The target is a helix-turn-helix protein.

Target sequence: MLNRALFKAELVKNGYTFKSMANEIGISERTFSTRVKTGDFGSSEIDIMVDRLHIKDPRPVFFAQLVT

Starting nanobody (VHH), numbered sequentially along the chain: EVQLVESGGGLVQPGGSLRLSCAASGYTLSRLSVGWYRQAPGKGREFVAAIITSGLTSYADSVKGRFTISRDNSKNTVYLQMNSLRAEDTAVYYCAAAIRGENSEPYWGQGTQVTVSS

Co-folded model of the target and the binder:
């Protein structure tokens, strides 16, 4: 499960919009918005975003149900 | 539906090693993120380690350098290699899985007991 609020906060904190992050991971903004809605980013997309957003633990953002 | 079965628990002396297995069925590991959690008697459940769909890993500070999470996609199984075991590692260990793109509660295994005692 994508934590949409935390994900959007990480984008803002690092100076990204949906458009600019979509460009960074190599997809259209339309596809990016669909990924945010479904929470189903691909593995390479997650890897790029973890790097660009400086995320140490990907669970809270991308797999929030695994945070206990 | 994802079903998870833990195995590999047992009694071990301090400083010893165990390898836990979490065998998944119902989905391929390429679509699962898997975490290990543990619960000692009278305590809350705590995070131990996770491996997400991309293969990125994360660890609780208390186990860094001693525990290693890994997976074998051909066996649809996630492993927790536990080295330099201590008495405080004594707990029931559970694996939990989340399907990529789903908002449902995680799927839990039944747990396997790990006891570290002289």
């Amino acid at each position: 499960m994508l934590n949409r609020a935390l994900f959007k906060a990480e984008l803002v904190k690092n100076g990204y919009t949906f458009k600019s992050m979509a460009n960074e991971i190599g997809i259209s903004e339309r596809t990016f918005s669909t990924r945010v809605k479904t929470g189903d980013f691909g593995s390479s997309e997650i890897d790029i975003m973890v790097d660009r957003l400086h995320i140490k633990d990907p669970r809270p953002v991308f797999f929030a149900q695994l945070v206990t | 539906e994802v079903q998870l079965v833990e195995s590999g628990g047992g009694l071990v002396q301090p400083g010893g090693s165990l390898r836990l297995s979490c065998a998944a069925s119902g989905y391929t590991l390429s679509r699962l993120s898997v975490g290990w959690y543990r619960q000692a008697p009278g305590k809350g459940r705590e995070f131990v380690a996770a491996i997400i769909t991309s293969g990125l890993t994360s660890y609780a500070d208390s186990v860094k350098g001693r525990f290693t999470i890994s997976r074998d996609n051909s066996k649809n199984t996630v492993y927790l290699q536990m080295n330099s075991l201590r008495a405080e590692d004594t707990a029931v260990y559970y694996c939990a899985a989340a399907i990529r793109g789903e908002n449902s509660e995680p799927y839990w295994g039944q747990g396997t007991q790990v006891t570290v005692s002289s």

All structures and binding changes here come from computational prediction, and none is measured experimentally.

## Candidate 1

I52L replaces a CDR2 residue lying against target Pro58 and Phe63. R100F replaces a CDR3 arginine that touches target Phe63 and forms a salt bridge with Asp40. Predicted binding is greatly reduced, so the starting design remains the parent. No reliable pose emerges to explain the loss.

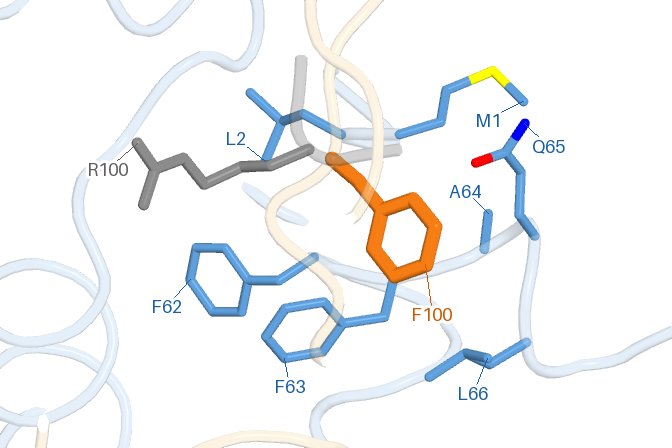
R100F near target Met1, Phe63 and Gln65, with the old side chain gray, the new one orange and target residues blue. Here and below, any dashes link polar atoms that lie close in one sampled model; the text counts only contacts that most of the models share.

## Candidate 2

S58D in CDR2 joins E102R and N103S in CDR3. Ser58 hydrogen-bonds to target Asp57, the Glu102 backbone bonds to target Met1 and Gln65, and Asn103 touches Met1. The set is predicted to weaken binding sharply. Its placement is uncertain, but repulsion between the new aspartate and target Asp57 may contribute.

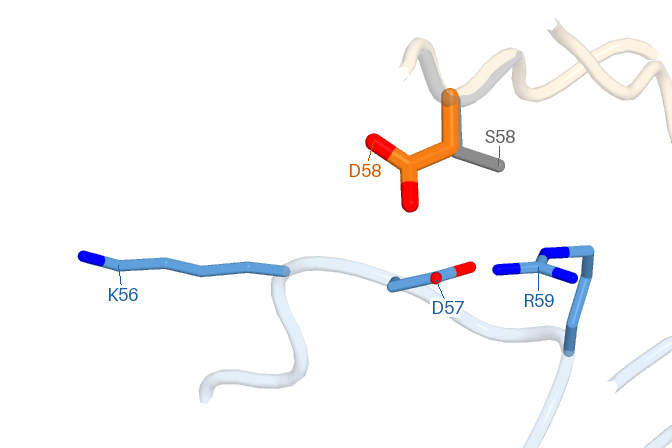
S58D overlaid on the parent's pose, beside target Lys56, Asp57 and Arg59.

## Candidate 3

I52L, beside target Pro58 and Phe63, is paired with S104A in CDR3, where serine grazes target Gln65. Predicted binding falls steeply, with no dependable pose. Suspicion falls on Leu52, shared with candidate 1.

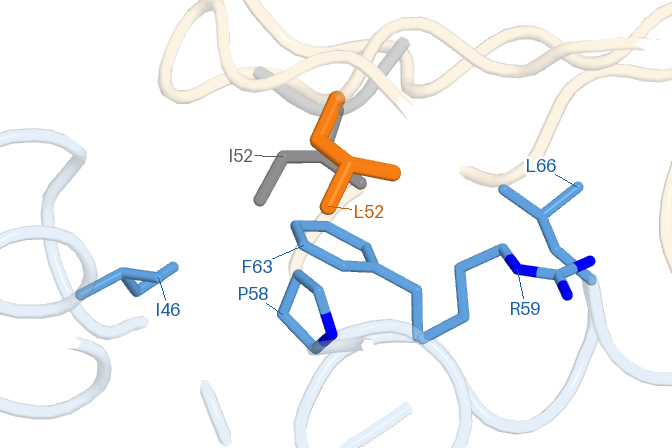
I52L among target Ile46, Pro58, Arg59, Phe63 and Leu66.

## Candidate 4

I52L alone alters the contact with target Pro58 and Phe63. It is predicted to weaken binding greatly, and the complex is unresolved. Leucine matches isoleucine in size but branches differently, so shape probably matters in this parent.

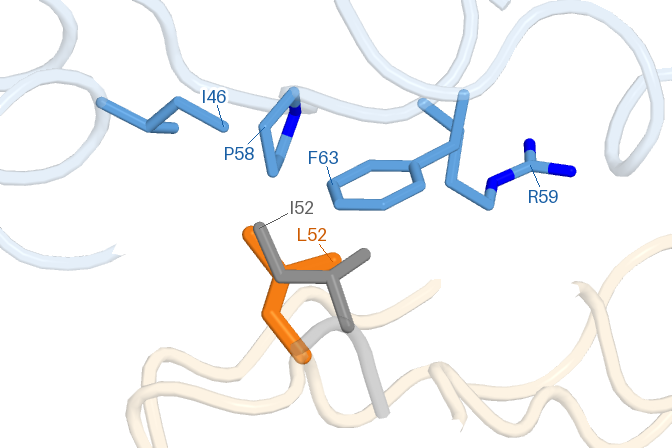
I52L with target Ile46, Pro58, Arg59 and Phe63.

## Candidate 5

A50N changes a CDR2 residue resting on target Arg59, and E102M one whose backbone bonds to target Met1 and Gln65. Predicted binding is much reduced. Asparagine may crowd the alanine's site, though no trustworthy pose supports this.

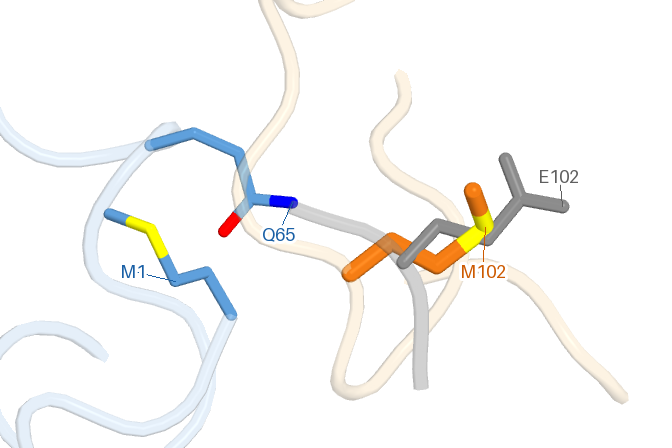
E102M overlaid on the parent's pose, near target Met1 and Gln65.

## Candidate 6

V34N in CDR1 accompanies S54R in CDR2. Val34 only brushes target Leu66, while Ser54 touches target Ser43 and hydrogen-bonds to Asp47. A large drop in predicted binding follows. The geometry is uncertain, but asparagine could disturb the nanobody's core, or arginine could be too bulky.

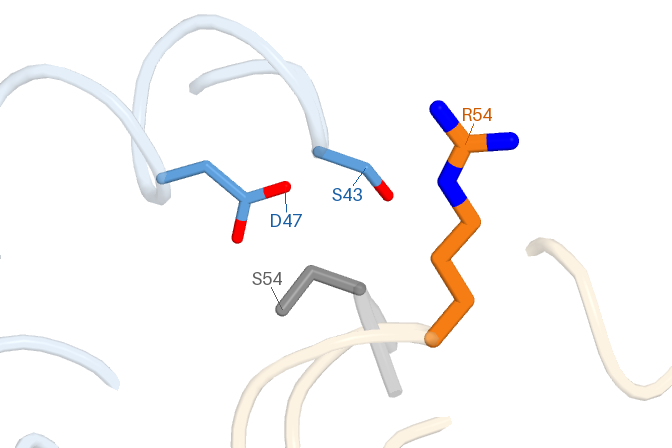
S54R beside target Ser43 and Asp47.

## Candidate 7

R100F alone removes the arginine that pairs with target Asp40 and leans on Phe63. Predicted binding is severely reduced, with no settled pose. Phenylalanine offers neither charge nor side-chain hydrogen bonding, which this site plausibly favors.

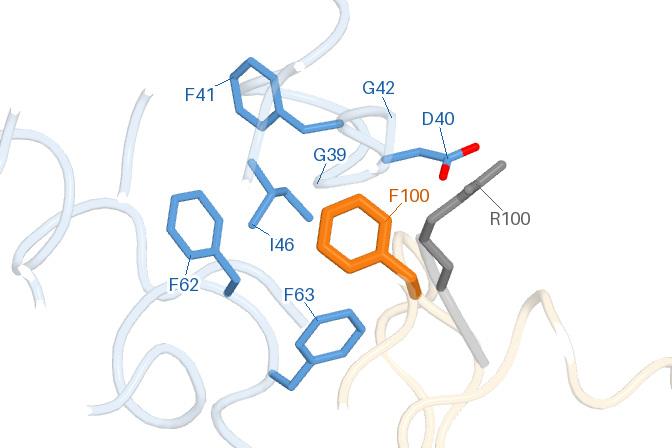
R100F overlaid on the parent's pose, near target Asp40, Phe41 and Phe63.

## Candidate 8

I52M puts methionine where isoleucine meets target Pro58 and Phe63. This is predicted to weaken binding markedly. Contacts cannot be assigned, but a flexible, unbranched chain may fit this hydrophobic patch poorly.

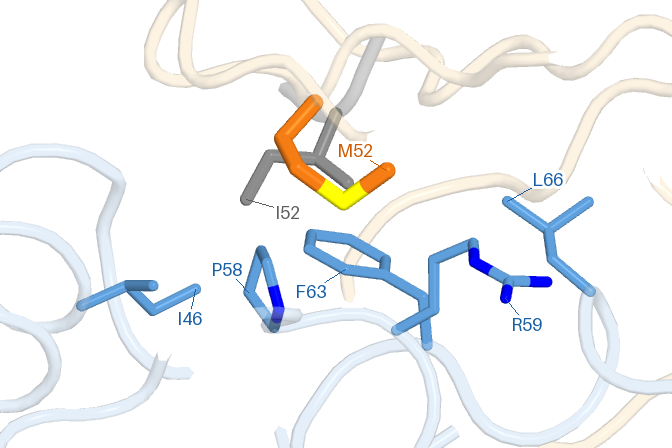
I52M among target Ile46, Pro58, Arg59 and Phe63.

## Candidate 9

I52L is combined with S54P. Ile52 contacts target Pro58 and Phe63, and Ser54 contacts target Ser43 and Asp47. Predicted binding is improved, and this candidate becomes the parent.

Leu52 keeps the isoleucine's contacts and adds target Arg59. Pro54 only skims target Ser43, but binder Thr53 now meets Ser43 and takes over the hydrogen bond to Asp47, while binder Leu56 reaches target Pro58. The binder loses Ala50's packing against Arg59, Ser58's against Asp57, and Arg100's salt bridge to Asp40. Since I52L alone fares badly, proline likely shapes the loop to accommodate leucine. S54P is untested by itself.

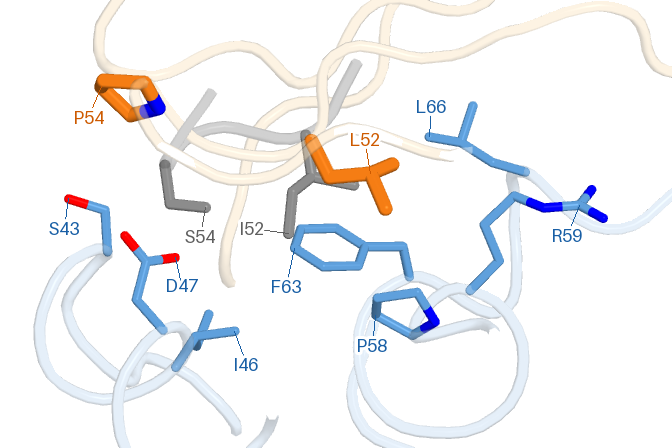
I52L and S54P with target Ser43, Asp47, Pro58, Arg59 and Phe63.

## Candidate 10

P54S comes with E102R and S104R. Pro54 lightly touches target Ser43, while target Gln65 bonds to the Glu102 backbone and is grazed by Ser104. Predicted binding drops far below the parent's, with no credible pose. Restoring the Leu52 and Ser54 pairing of candidate 4 could be reason enough.

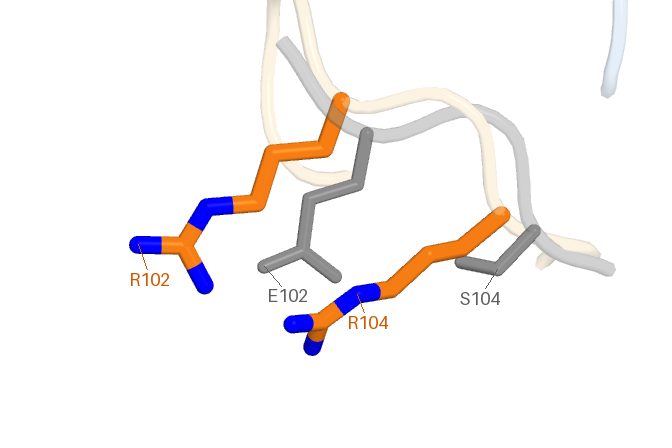
S104R and E102R, with no target residue close enough to draw.

## Candidate 11

L56F enlarges a CDR2 residue lying against target Val50 and Pro58, and N103F enlarges one against target Met1. Together they are predicted to weaken binding greatly. Either ring might crowd the interface, but the placement is too uncertain to tell.

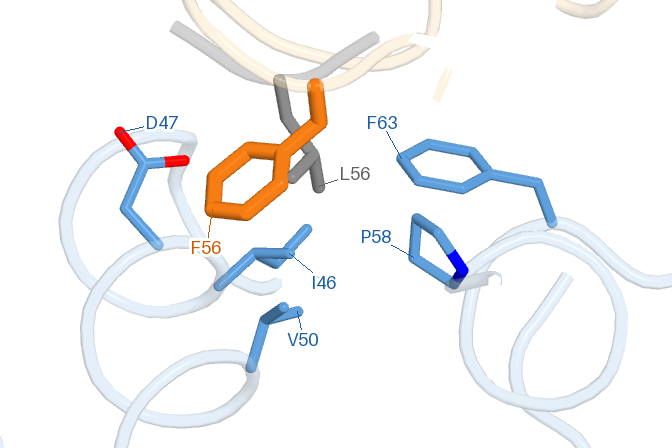
L56F near target Ile46, Asp47, Val50 and Pro58.

## Candidate 12

A98S and P106F both alter CDR3, where Ala98 meets target Gln65 and Leu66, and Pro106 meets Gln65. The loss in predicted binding is large, and no clear pose forms. Added polarity or bulk may spoil the fit against the target's C-terminal stretch.

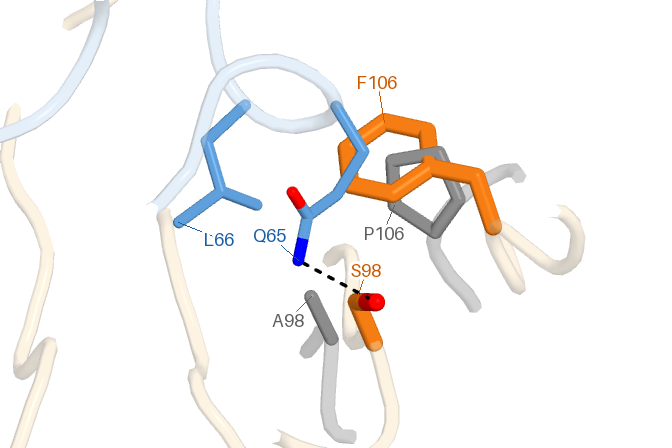
P106F and A98S beside target Gln65 and Leu66.

## Candidate 13

S58V removes the hydroxyl of a serine that hydrogen-bonds to target Asp57. The replacement is predicted to strengthen binding and is carried into the new parent. Val58 nestles against target Asp57, Pro58 and Arg59. Broader packing apparently outweighs the lost hydrogen bond, without the negative charge introduced in candidate 2.

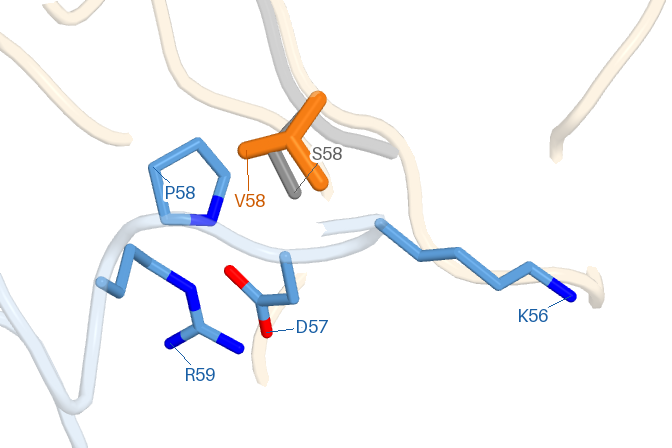
S58V with target Lys56, Asp57, Pro58 and Arg59.

## Candidate 14

R100F, N103G and P106V change CDR3 residues touching target Phe63, Met1 and Gln65, respectively. Predicted binding is sharply reduced, leaving the contacts undefined. R100F may suffice, as in candidate 7, though adding glycine and removing proline could also loosen the loop.

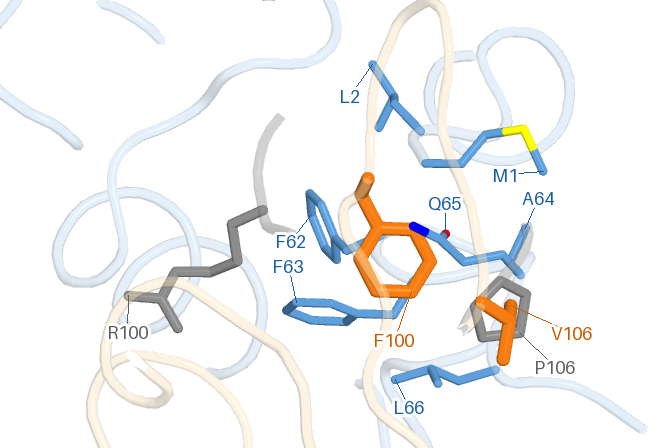
R100F and P106V overlaid on the parent's pose, near target Met1, Phe63 and Gln65.

## Candidate 15

R31I, L56F and G101R span all three CDRs. Arg31 brushes target Asp40, Leu56 rests on target Val50 and Pro58, and Gly101 skims target Thr38, Gly39 and Asp40. The combination is predicted to weaken binding severely.

Ile31 has no stable contact, Phe56 lies against target Ile46, Asp47 and Val50, and Arg101 forms a salt bridge with target Asp40. Binder Pro54, Ile99 and Arg100 gain contacts, but Thr53 loses target Ser43 and Asp47, and Pro106 loses target Gln65. These losses may outweigh the new salt bridge, although no single replacement can be blamed.

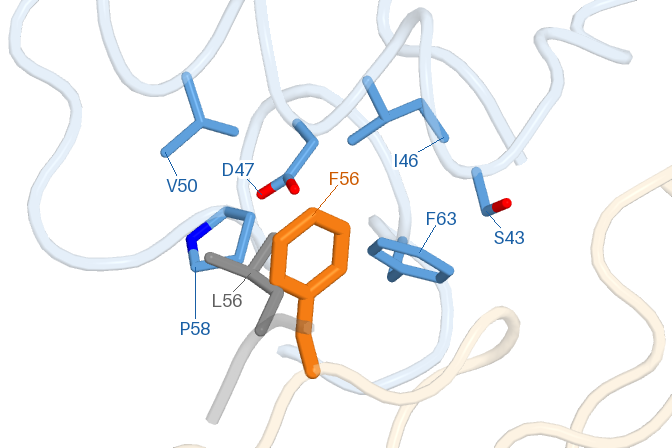
L56F among target Ser43, Ile46, Asp47, Val50 and Pro58.

## Candidate 16

L52F, A98V and P106G arrive together. Leu52 sits against target Pro58, Arg59 and Phe63, Ala98 against target Gln65 and Leu66, and Pro106 against Gln65. Predicted binding is far weaker. With no reliable pose, overfilling at position 52 or 98 is only a guess.

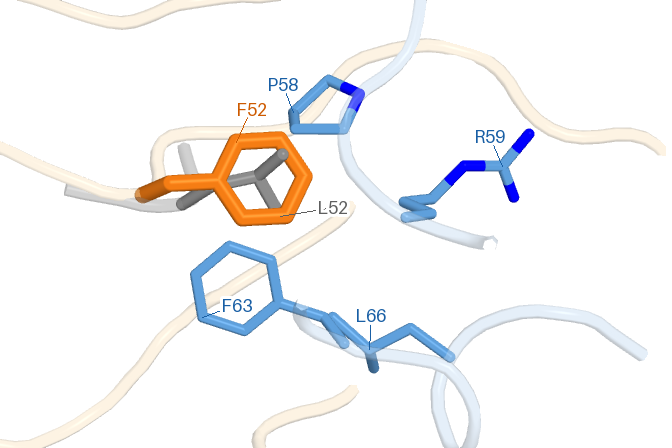
L52F beside target Pro58, Arg59, Phe63 and Leu66.

## Candidate 17

L52F is paired with R100K. Both parent residues touch target Phe63, and Leu52 also meets target Pro58 and Arg59. Predicted binding declines steeply, and the arrangement is unresolved. The ring may be too large, or lysine may not reproduce arginine's interactions despite sharing its charge.

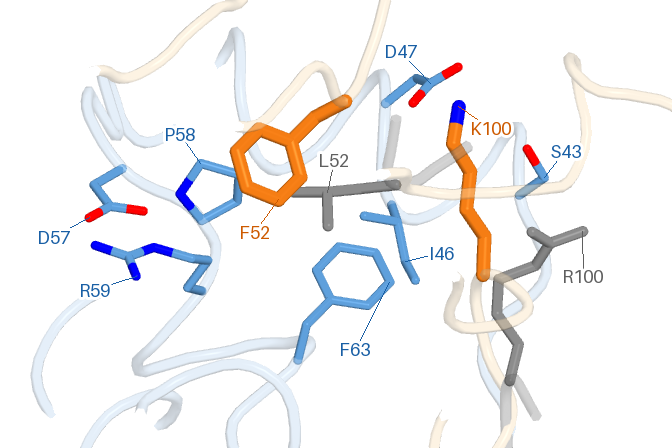
L52F and R100K with target Ser43, Pro58, Arg59 and Phe63.

## Candidate 18

S33A in CDR1 joins G55R in CDR2 and S104A in CDR3. Ser33 rests on target Phe63, while Gly55 and Ser104 only graze target Asp47 and Gln65, respectively. Predicted binding is improved, and all three replacements are kept.

Ala33 stays on Phe63, Arg55 lies against Asp47, and Ala104 remains peripheral. Binder Arg100 trades its Phe63 contact for a hydrogen bond to the backbone of target Phe41. Alanine may suit the aromatic surface, and arginine the nearby negative charge, but their contributions are not separated.

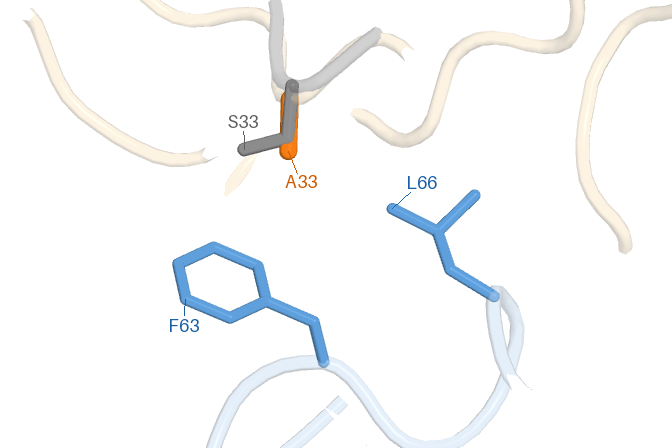
S33A beside target Phe63 and Leu66.

## What the predictions favor

Candidate 18 is the best design overall, with predicted binding greatly improved over the start. It carries S33A, I52L, S54P, G55R, S58V and S104A.

Final sequence: EVQLVESGGGLVQPGGSLRLSCAASGYTLSRLAVGWYRQAPGKGREFVAAILTPRLTVYADSVKGRFTISRDNSKNTVYLQMNSLRAEDTAVYYCAAAIRGENAEPYWGQGTQVTVSS

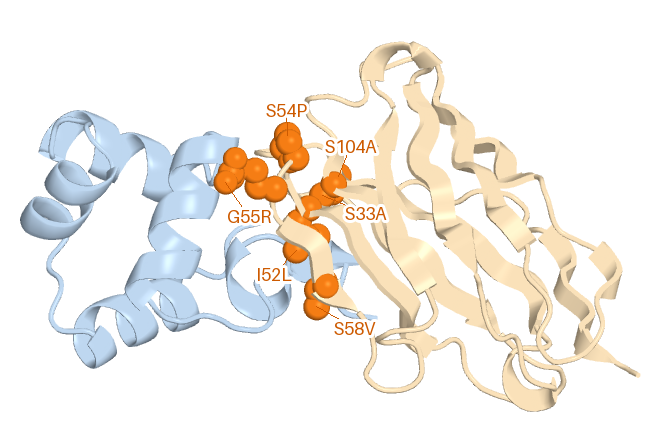
The final complex, with the target pale blue, the binder pale orange and side chains that differ from the start as orange spheres.

The predictions favor compact nonpolar side chains along the target's Asp57 to Phe63 surface: binder Ala33, Val58 and Leu52, the last only alongside Pro54. Near target Asp47 and Val50, they favor a hydrogen-bonding Thr53 and an aliphatic Leu56, and accommodate a positive Arg55. Target Asp40 and Phe41 take polar partners, with binder Arg31 supplying a salt bridge and Arg100 a hydrogen bond.

The target's Gln65 to Thr68 stretch is held by the binder's small Ala98 and Pro106, the Glu102 backbone, and framework aromatics Tyr37 and Trp108. Binder Phe47 covers target Arg59, and Asn103 meets target Met1. The framework contacts are untested by replacement.

The clearest things to avoid are phenylalanine at binder position 100, and leucine or methionine at 52 while 54 is serine. Aromatics at 52 or 56, aspartate at 58, and replacements at 98, 102, 103 or 106 also accompany large predicted losses, but appear only in combinations, so their individual effects remain uncertain.